# Round by Round: A Minibinder for a Staphylococcus Restriction Endonuclease Subunit S

What makes one binder better than another against this target? The target is the restriction endonuclease subunit S from Staphylococcus, possibly a single domain of it. In type I restriction systems, this subunit recognizes the DNA sequence.

Target sequence: MEFKKYLLSEISDYKTGRLNSNAAIENGKYKFFTCAPNPLTINSYSYDDDVILLAGNNANGIFHINRFNGKFDAYQRTYIIKPKFDVIDIDYLYYYLKFKLNFLRSQSIEVG

The starting design is a minibinder of 74 residues.

Starting design: QKSMVKLKPEKNGDKIKFRIIFFFDNGTVIILTFEVSEKKSKEVKKEYEKFLKENPNPTEEDVKKFADKIEKII

Backbone model:
Amino acid sequence: MEFKKYLLSEISDYKTGRLNSNAAIENGKYKFFTCAPNPLTINSYSYDDDVILLAGNNANGIFHINRFNGKFDAYQRTYIIKPKFDVIDIDYLYYYLKFKLNFLRSQSIEVG
Amino acid sequence: QKSMVKLKPEKNGDKIKFRIIFFFDNGTVIILTFEVSEKKSKEVKKEYEKFLKENPNPTEEDVKKFADKIEKII
Repeated sequence: MEFKKYLLSEISDYKTGRLNSNAAIENGKYKFFTCAPNPLTINSYSYDDDVILLAGNNANGIFHINRFNGKFDAYQRTYIIKPKFDVIDIDYLYYYLKFKLNFLRSQSIEVG
Repeated sequence: QKSMVKLKPEKNGDKIKFRIIFFFDNGTVIILTFEVSEKKSKEVKKEYEKFLKENPNPTEEDVKKFADKIEKII
């Protein structure tokens, strides 16, 4: 039997979007993931994939995480995340990351 | 607390390949990988289900003990 121990960062691949947030178009055809709580829209797409999207920078230290499969584009500080290994269920990775983010927010509120 | 990813078993010739993943609160992930005969795969699945029932929030030590039990089966 093979027993391997990893950090979460070692089992995830990530990249960022490339667009400025002003690329958004009201009532566009595709989702545009930014630092906003809900995705905006746009008329072009750079990605067509099954991914997790993590908003990078928020003035209140609040992060947004989304689960999406389809055509989209993303802001330059939005992380596009996939598991490195096909054995890792992307939905399990998503809920794990969502749980970790909620825990960190809860600690900041209690301290602050 | 911790959820485990139960892998879909994959046939590799006459054997079944298992990968079992454990996520921990501290950002640690443990992956167990092994192959067993089709007959022994039923015993592995039974032990896995028993482990989950007895350990709804397993520690790394619990996972090590589980791995030792599986090693005796395979």

How does it sit? Strand 3 of the binder runs along the target's first strand. Backbone hydrogen bonds link binder G27, V29, I31 and T33 to target L8, Y6, K4 and E2. Around them, binder V29 packs on target I11, I30 on F3 and K5, L32 on M1 and F3, and F34 on M1. Binder helix 2 covers the same end of the target: E60 forms a salt bridge with K5, K64 and A67 lie against F3, I70 and I74 rest on M1, and the E71 side chain hydrogen-bonds to the backbone of M1. On the other side, binder R19 touches target V87, F23 packs on Y96, and the backbones of F24 and D25 bond to Y96 and K100.

Both the structures and the verdicts on binding here are computed, with each verdict drawn from scores of a predicted interface; nothing has been measured. Each round tests substitutions on the running best, which changes only when a variant is predicted to be better.

## 1. V29P/E71L

Problem: V29 sits mid-strand in strand 3, and E71 lies on helix 2. What happens when V29 becomes proline and E71 becomes leucine?

Solution: The pair is predicted to be severely damaging, and the starting design remains the running best. V29 had bonded through its backbone to target Y6 and packed on I11, while the E71 side chain held the backbone of M1. The variant gives no reliable pose, so its new contacts cannot be read. Proline fits poorly within a strand, which may be part of the cause, but the two changes are not separated.

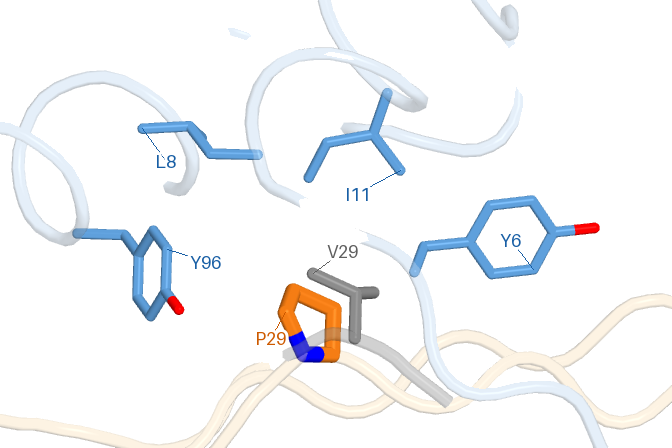
Close-up of V29P, with the old side chain in gray, the new one in orange and target residues Y6, L8, I11 and Y96 in blue. Dashes in these pictures mark polar contacts in a single prediction; the text goes by what most predictions agree on, which may be fewer bonds.

## 2. L7A/F34E

Problem: L7 is in strand 1 and F34 is at the end of strand 3. Can the first shrink to alanine while the second swaps an aromatic ring for a negative charge?

Solution: This variant is predicted to bind worse, so the starting design stays in place. L7 had no lasting contact with the target, whereas F34 packed on target M1. The model does not settle on a trustworthy pose for the variant. A charged glutamate is probably a poor partner for the nonpolar methionine, though L7A may also contribute.

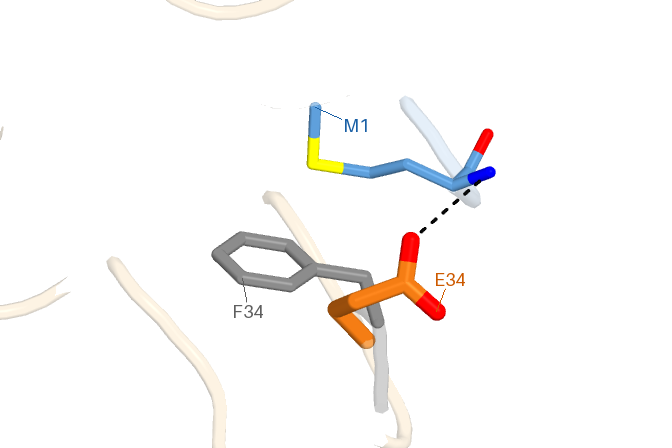
Close-up of F34E, with target residue M1 drawn.

## 3. F24A/I70V

Problem: Here two nonpolar side chains get smaller: F24 in strand 2 becomes alanine, and I70 in helix 2 becomes valine. How much does the lost bulk matter?

Solution: Very little; the pair is predicted to be tolerated, with no clear change, and is not carried forward. Residue 24 keeps its backbone hydrogen bond to target Y96, and residue 70 still packs on M1. Elsewhere, F23 gains target L93, while I30 loses K5, A67 loses M1 and E71 loses its bond to M1. The likely reason is that F24 contributes through its backbone, which alanine also has.

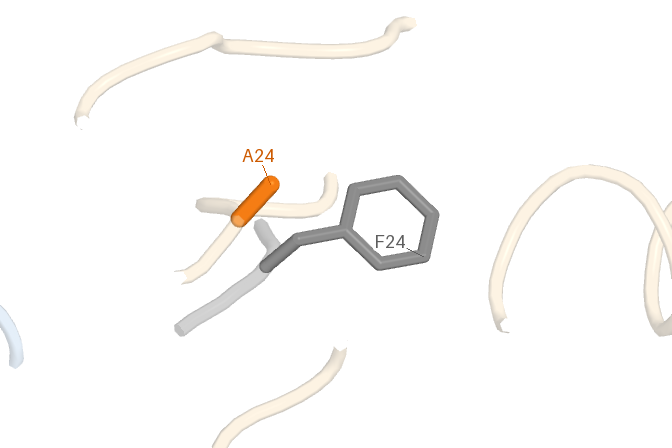
Close-up of F24A, where no target residue is close enough to be drawn.

## 4. V29I/L32I

Problem: Both positions are in strand 3. V29 gains a little bulk as isoleucine, and L32 changes shape but not size. Does the strand notice?

Solution: The substitutions are predicted to leave binding about level, and the running best is unchanged. I29 keeps the backbone bond to target Y6 and the packing on I11, and adds L8. I32 still covers M1 and F3, though E71 no longer bonds to M1. All the side chains involved are nonpolar, which plausibly explains the small effect.

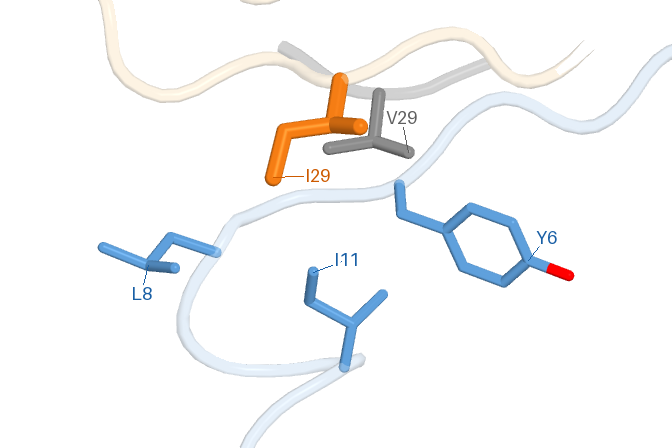
Close-up of V29I, with target residues Y6, L8 and I11 drawn.

## 5. L32V

Problem: L32 in strand 3 is now changed alone, to the smaller valine. Is the shorter side chain enough?

Solution: It seems so: L32V is predicted to be tolerated, neither better nor worse, and the starting design is kept. V32 packs on target M1 and F3 just as leucine did. A67 loses its contact with M1, and E71 its hydrogen bond there. Valine is still nonpolar, which likely suits these two target side chains.

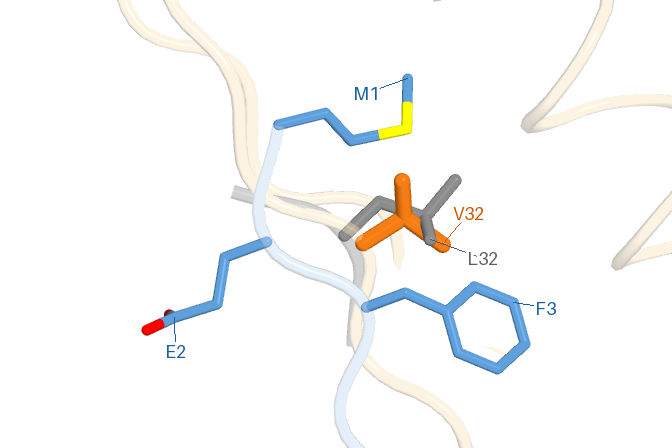
Close-up of L32V, with target residues M1, E2 and F3 drawn.

## 6. M4W

Problem: M4 lies in strand 1, near the target's aromatic helix. Would a large tryptophan make more of the position?

Solution: M4W is predicted to bind about as well as before, so it is not adopted. Methionine made only a glancing contact with target Y92, while tryptophan packs on Y96 and F99. That is a natural meeting of aromatic groups, yet the prediction does not improve, and the contacts do not show why.

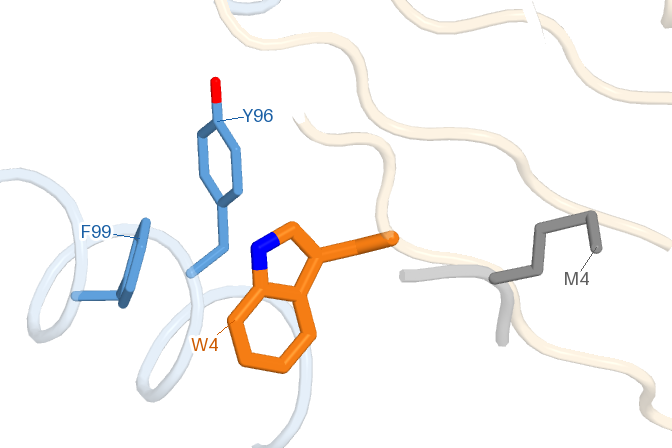
Close-up of M4W, the old binder laid onto the new pose, with target residues Y96 and F99 drawn.

## 7. E60Y/K64F

Problem: Two charged residues on helix 2, E60 and K64, become aromatic. Can rings replace charges here?

Solution: The double substitution is predicted to be damaging, and the running best stands. E60 had paired with target K5 in a salt bridge, and K64 had packed on F3. No dependable pose emerges for the variant. Tyrosine cannot supply the negative charge that faced the lysine, a probable cost, but K64F could share the blame.

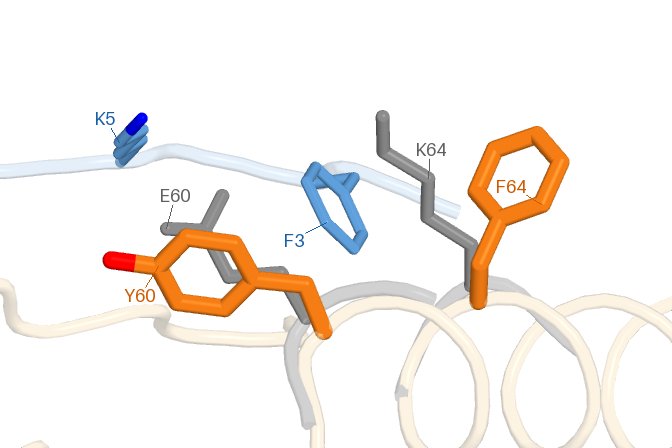
Close-up of E60Y and K64F, with target residues F3 and K5 drawn.

## 8. K2I/E60V

Problem: K2 is in the loop at the start of the chain, and E60 is on helix 2. What if both charged residues become nonpolar?

Solution: This pair, too, is predicted to bind worse, leaving the starting design in front. K2 had no steady partner on the target, while E60 held the salt bridge with target K5. The variant's placement is too uncertain to interpret. Since valine carries no charge to answer K5, losing that pairing is a reasonable suspect, as it was with E60Y, although neither round isolates it.

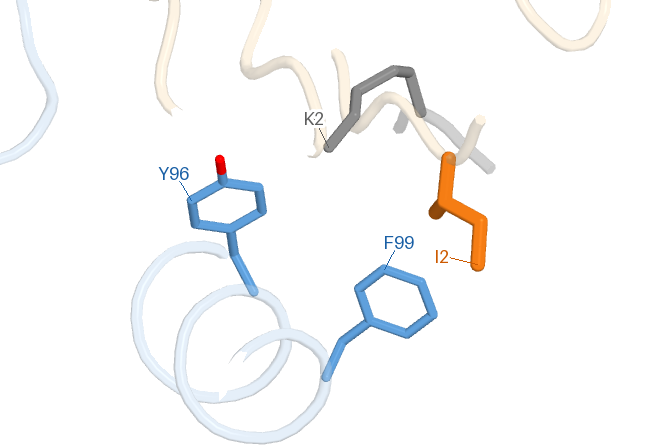
Close-up of K2I, the variant laid onto the earlier design's pose, with target residues Y96 and F99 drawn.

## 9. L32R/E71N

Problem: L32 in strand 3 takes on a positive charge as arginine, while E71 on helix 2 becomes the shorter, neutral asparagine. Will the interface accept them?

Solution: No; the combination is predicted to be strongly damaging, and it is dropped. L32 had packed on target M1 and F3, and E71 had bonded to the backbone of M1. The variant yields no pose worth reading. Isoleucine and valine were tolerated at position 32, so the charge is a likely problem, with E71N an unresolved second factor.

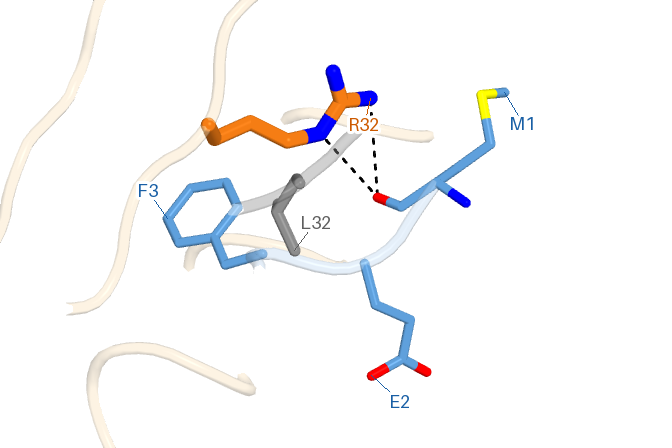
Close-up of L32R, with target residues M1, E2 and F3 drawn.

## 10. F24Y

Problem: F24 in strand 2 gains a hydroxyl group as tyrosine. Does the added polarity help?

Solution: F24Y is predicted to be tolerated, with no meaningful gain, so phenylalanine stays. The backbone hydrogen bond to target Y96 persists. K8 gains a backbone bond to Y92, while L32 and I74 lose M1 and A67 loses F3. As with F24A, the side chain appears to matter less than the backbone at this position.

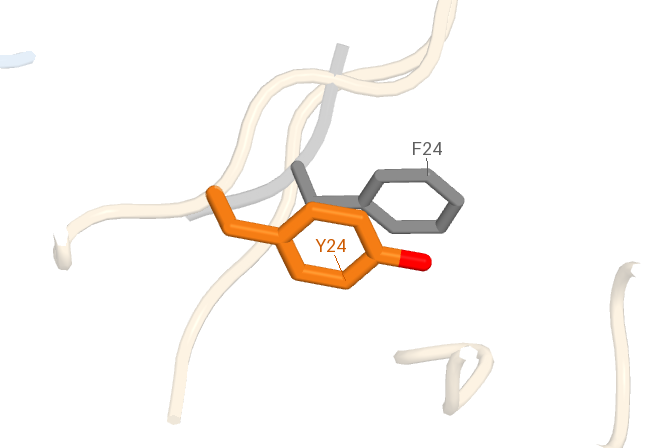
Close-up of F24Y, where no target residue is close enough to be drawn.

## 11. K6Q

Problem: K6 in strand 1 trades its positive charge for a neutral amide. What does this polar residue do without the charge?

Solution: K6Q is predicted to be advantageous and becomes part of the running best. Lysine had no steady contact. The glutamine side chain hydrogen-bonds to the backbone of target V87 and D89, and also packs on D89 and Y92; M4 now packs on Y92 as well. An amide can both donate and accept hydrogen bonds, which probably suits exposed backbone on the target loop.

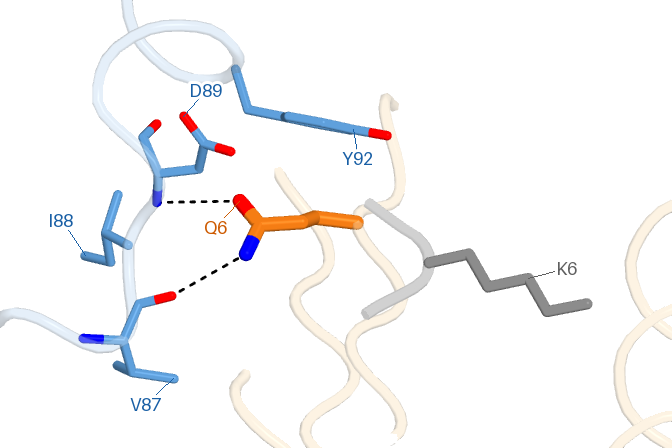
Close-up of K6Q, the old binder laid onto the new pose, with target residues V87, I88, D89 and Y92 drawn.

## 12. I31V/L32K

Problem: On the design carrying Q6, strand 3 receives a slight trim, I31V, and a new positive charge, L32K. Can the strand carry both?

Solution: The pair is predicted to be much worse, and the running best holds. I31 had bonded through its backbone to target K4 and packed on Y6, while L32 covered M1 and F3. The variant has no pose that can be trusted. Lysine, like arginine before it, puts a charge against nonpolar side chains, the likelier fault, though I31V is not ruled out.

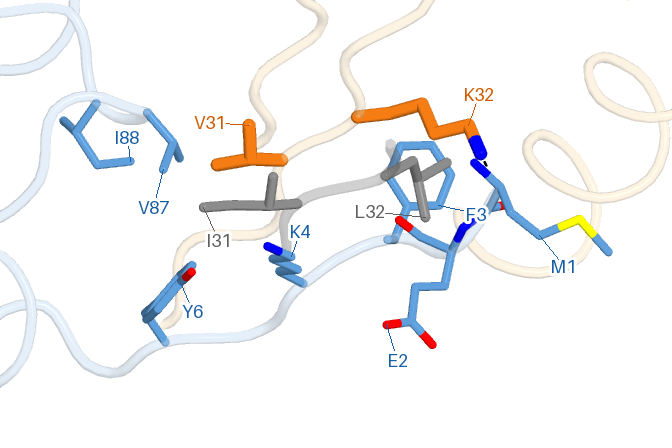
Close-up of I31V and L32K, with target residues M1, E2, F3, K4, Y6, V87 and I88 drawn.

## 13. Q6K/E71A

Problem: Q6 in strand 1 returns to lysine, and E71 on helix 2 is cut back to alanine. Is either side chain missed?

Solution: The variant is predicted to bind worse, so Q6 and E71 remain. K6 forms a salt bridge with target D89 and still touches Y92, but the glutamine's hydrogen bonds to the backbone of V87 and D89 are gone. Residue 71 only grazes M1 before and after. Losing those bonds may outweigh the new charge pairing, in keeping with the K6Q result, but E71A clouds the comparison.

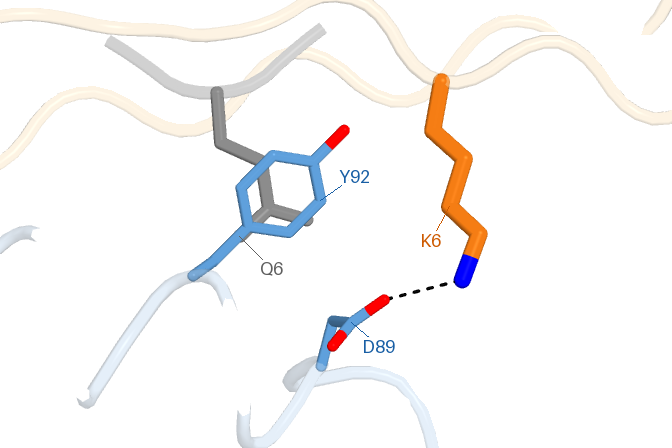
Close-up of Q6K, the old binder laid onto the new pose, with target residues D89 and Y92 drawn.

## 14. S3V/D25L

Problem: S3 in strand 1 and D25 in the loop after strand 2 both become nonpolar. Does this edge of the binder gain from greasier residues?

Solution: Together they are predicted to be advantageous, and both are carried forward. D25 had only brushed target Y96 and K100. L25 packs on F99, K100 and F103, and its backbone bonds to K100. Residue 3 has no steady contact in either version. F23 gains I88, while M4 loses Y92 and V29 loses I11. Leucine's match with the two phenylalanines is a plausible source of the gain, though S3V is not tested apart.

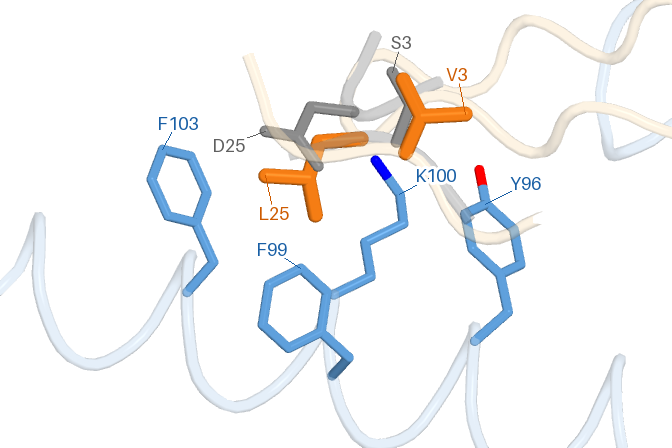
Close-up of D25L and S3V, with target residues Y96, F99, K100 and F103 drawn.

## 15. L25P/V29I

Problem: The new L25 becomes proline in its loop, while V29 in strand 3 again becomes isoleucine. Where does the balance fall?

Solution: The two are predicted to be tolerated as a pair, with no clear shift, and the running best keeps L25 and V29. P25 retains the backbone bond to target K100 but loses the packing on F99, K100 and F103. I29 keeps its bond to Y6 and packs on L8 and I11. M4 also gains F99, F23 gains Y92, and G27 gains a backbone bond to Y96. Losses and gains may offset each other.

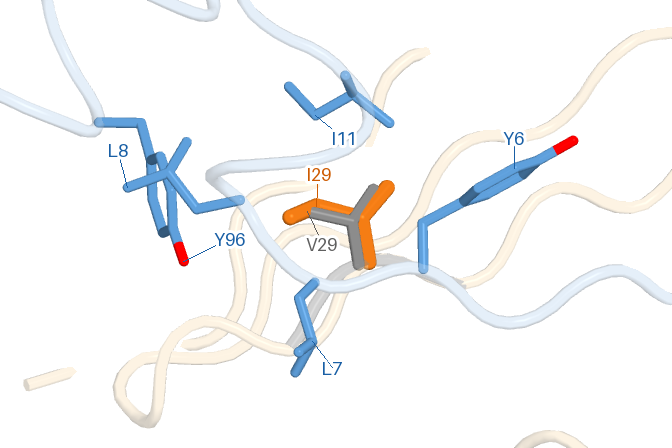
Close-up of V29I, with target residues Y6, L7, L8, I11 and Y96 drawn.

## 16. I21L/T33Y

Problem: I21 in strand 2 changes shape to leucine, and T33 in strand 3 grows into tyrosine. Is there room for them?

Solution: This variant is predicted to be damaging and is set aside. L21 keeps target I88 but loses V87. Y33 retains the backbone bond to E2 and also packs on it, while V29 regains I11 and E71 packs on M1. These contacts do not explain the decline, and the round cannot say which substitution causes it.

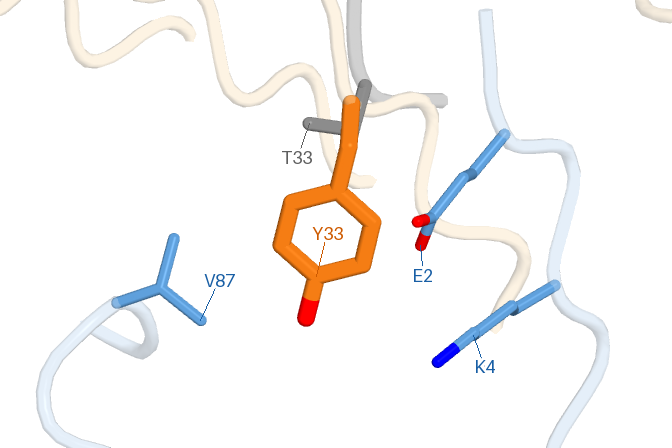
Close-up of T33Y, with target residues E2, K4 and V87 drawn.

## 17. I21V/A67L

Problem: I21 in strand 2 loses a little bulk as valine, while A67 on helix 2 grows to leucine. Does the trade pay?

Solution: It is predicted to bind worse, and neither change is kept. V21 only skims target V87 and no longer reaches I88. L67 packs on M1 and F3, as alanine did. R19 gains a salt bridge with D86 and F23 gains Y92, while E71 exchanges its hydrogen bond to M1 for simple packing. The weaker contact at position 21 may matter, but crowding by the larger L67 is equally possible.

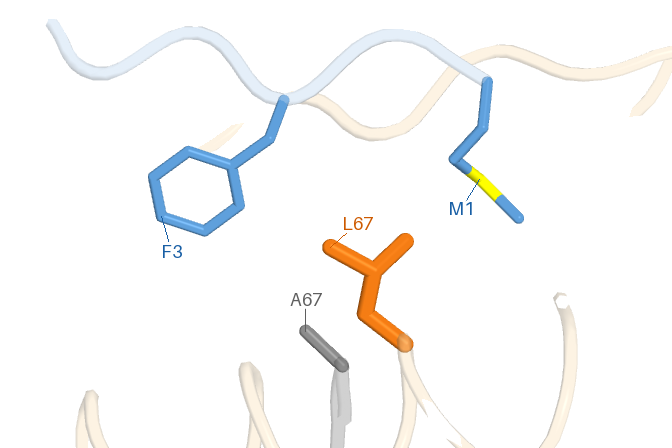
Close-up of A67L, with target residues M1 and F3 drawn.

## 18. P9I/I21V

Problem: I21V returns, now beside P9I, which replaces a proline in strand 1. Does the new partner change the result?

Solution: It does: the pair is predicted to be advantageous and joins the running best. Position 9 has no steady target contact before or after, and V21 again only skims V87. The K8 side chain gains a hydrogen bond to the backbone of V87, and F23 gains Y92. Isoleucine suits a strand better than proline, so the benefit may be indirect. I21V is evidently acceptable in this setting, which points some suspicion at A67L in the previous round.

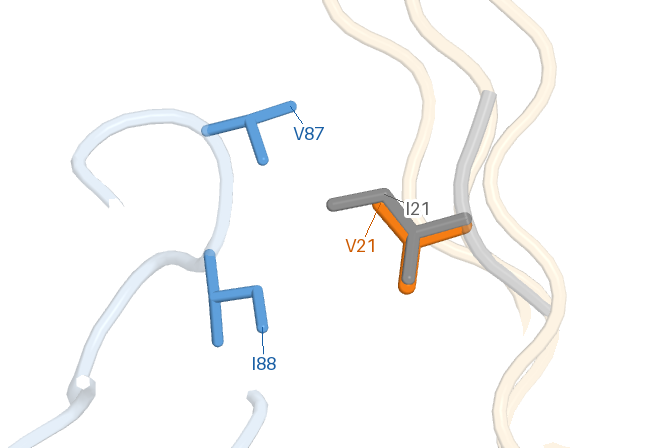
Close-up of I21V, with target residues V87 and I88 drawn.

## 19. K2Y/V29I

Problem: K2, in the opening loop, becomes tyrosine, and V29 in strand 3 is once more changed to isoleucine. What does this pairing do?

Solution: The pair is predicted to bind better, and both substitutions are carried forward. K2 had packed on target F99, but Y2 has no steady contact. I29 keeps its backbone bond to Y6 and its packing on I11, and adds Y96. The extra nonpolar surface of isoleucine may help, yet V29I made no clear difference in its earlier pairings, so the credit stays shared.

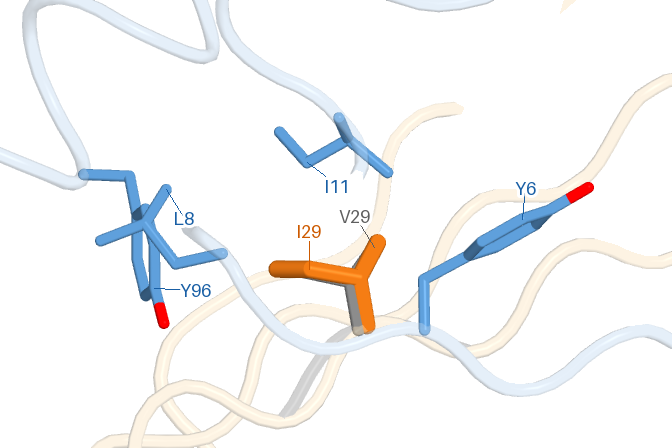
Close-up of V29I, with target residues Y6, L8, I11 and Y96 drawn.

## The final design

The rounds end here, and the running best is the overall best: the start plus K2Y/S3V/K6Q/P9I/I21V/D25L/V29I. It is predicted to bind far better than the starting design, with a confidently modelled interface.

Final design: QYVMVQLKIEKNGDKIKFRIVFFFLNGTIIILTFEVSEKKSKEVKKEYEKFLKENPNPTEEDVKKFADKIEKII

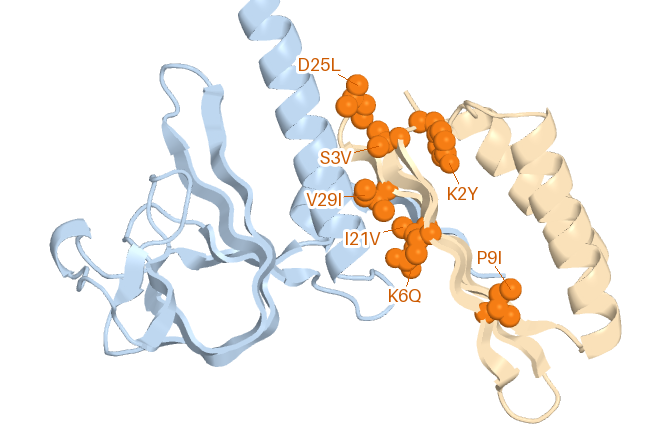
The whole final complex, with the target in pale blue, the binder in pale orange and the side chains that differ from the start as orange spheres.

## What does this target want from a binder?

The predictions favor a binder strand laid along target residues E2 to L8, held by the backbones of G27, I29, I31 and T33. Position 29 suits valine or isoleucine; proline there appeared in a severely damaging pair. Position 32, facing F3 and at times M1, accepts leucine, isoleucine or valine, while both pairs that gave it a positive charge were predicted to be much worse. F34 is best left nonpolar against M1, though the evidence against glutamate is shared with L7A.

On helix 2, a negative charge at position 60 is favored opposite target K5, since both pairs that removed it were predicted to bind worse. A small residue at 67 looks prudent. E71 is less certain: each replacement was part of a losing pair, yet its bond to M1 also disappeared in tolerated variants.

Toward the target's loop and aromatic helix, glutamine at position 6 has the clearest support, having been predicted to help on its own by bonding to the backbone of V87 and D89. A nonpolar side chain at 25 is favored near F99 and F103, with its benefit still tied to S3V. V3, M4 and F23 add nonpolar contact with the helix's aromatic residues, and position 24 mainly needs its backbone. The broad advice is to keep the strand pairing intact, match nonpolar with nonpolar, place charge only where the target answers it, and avoid proline within the pairing strand.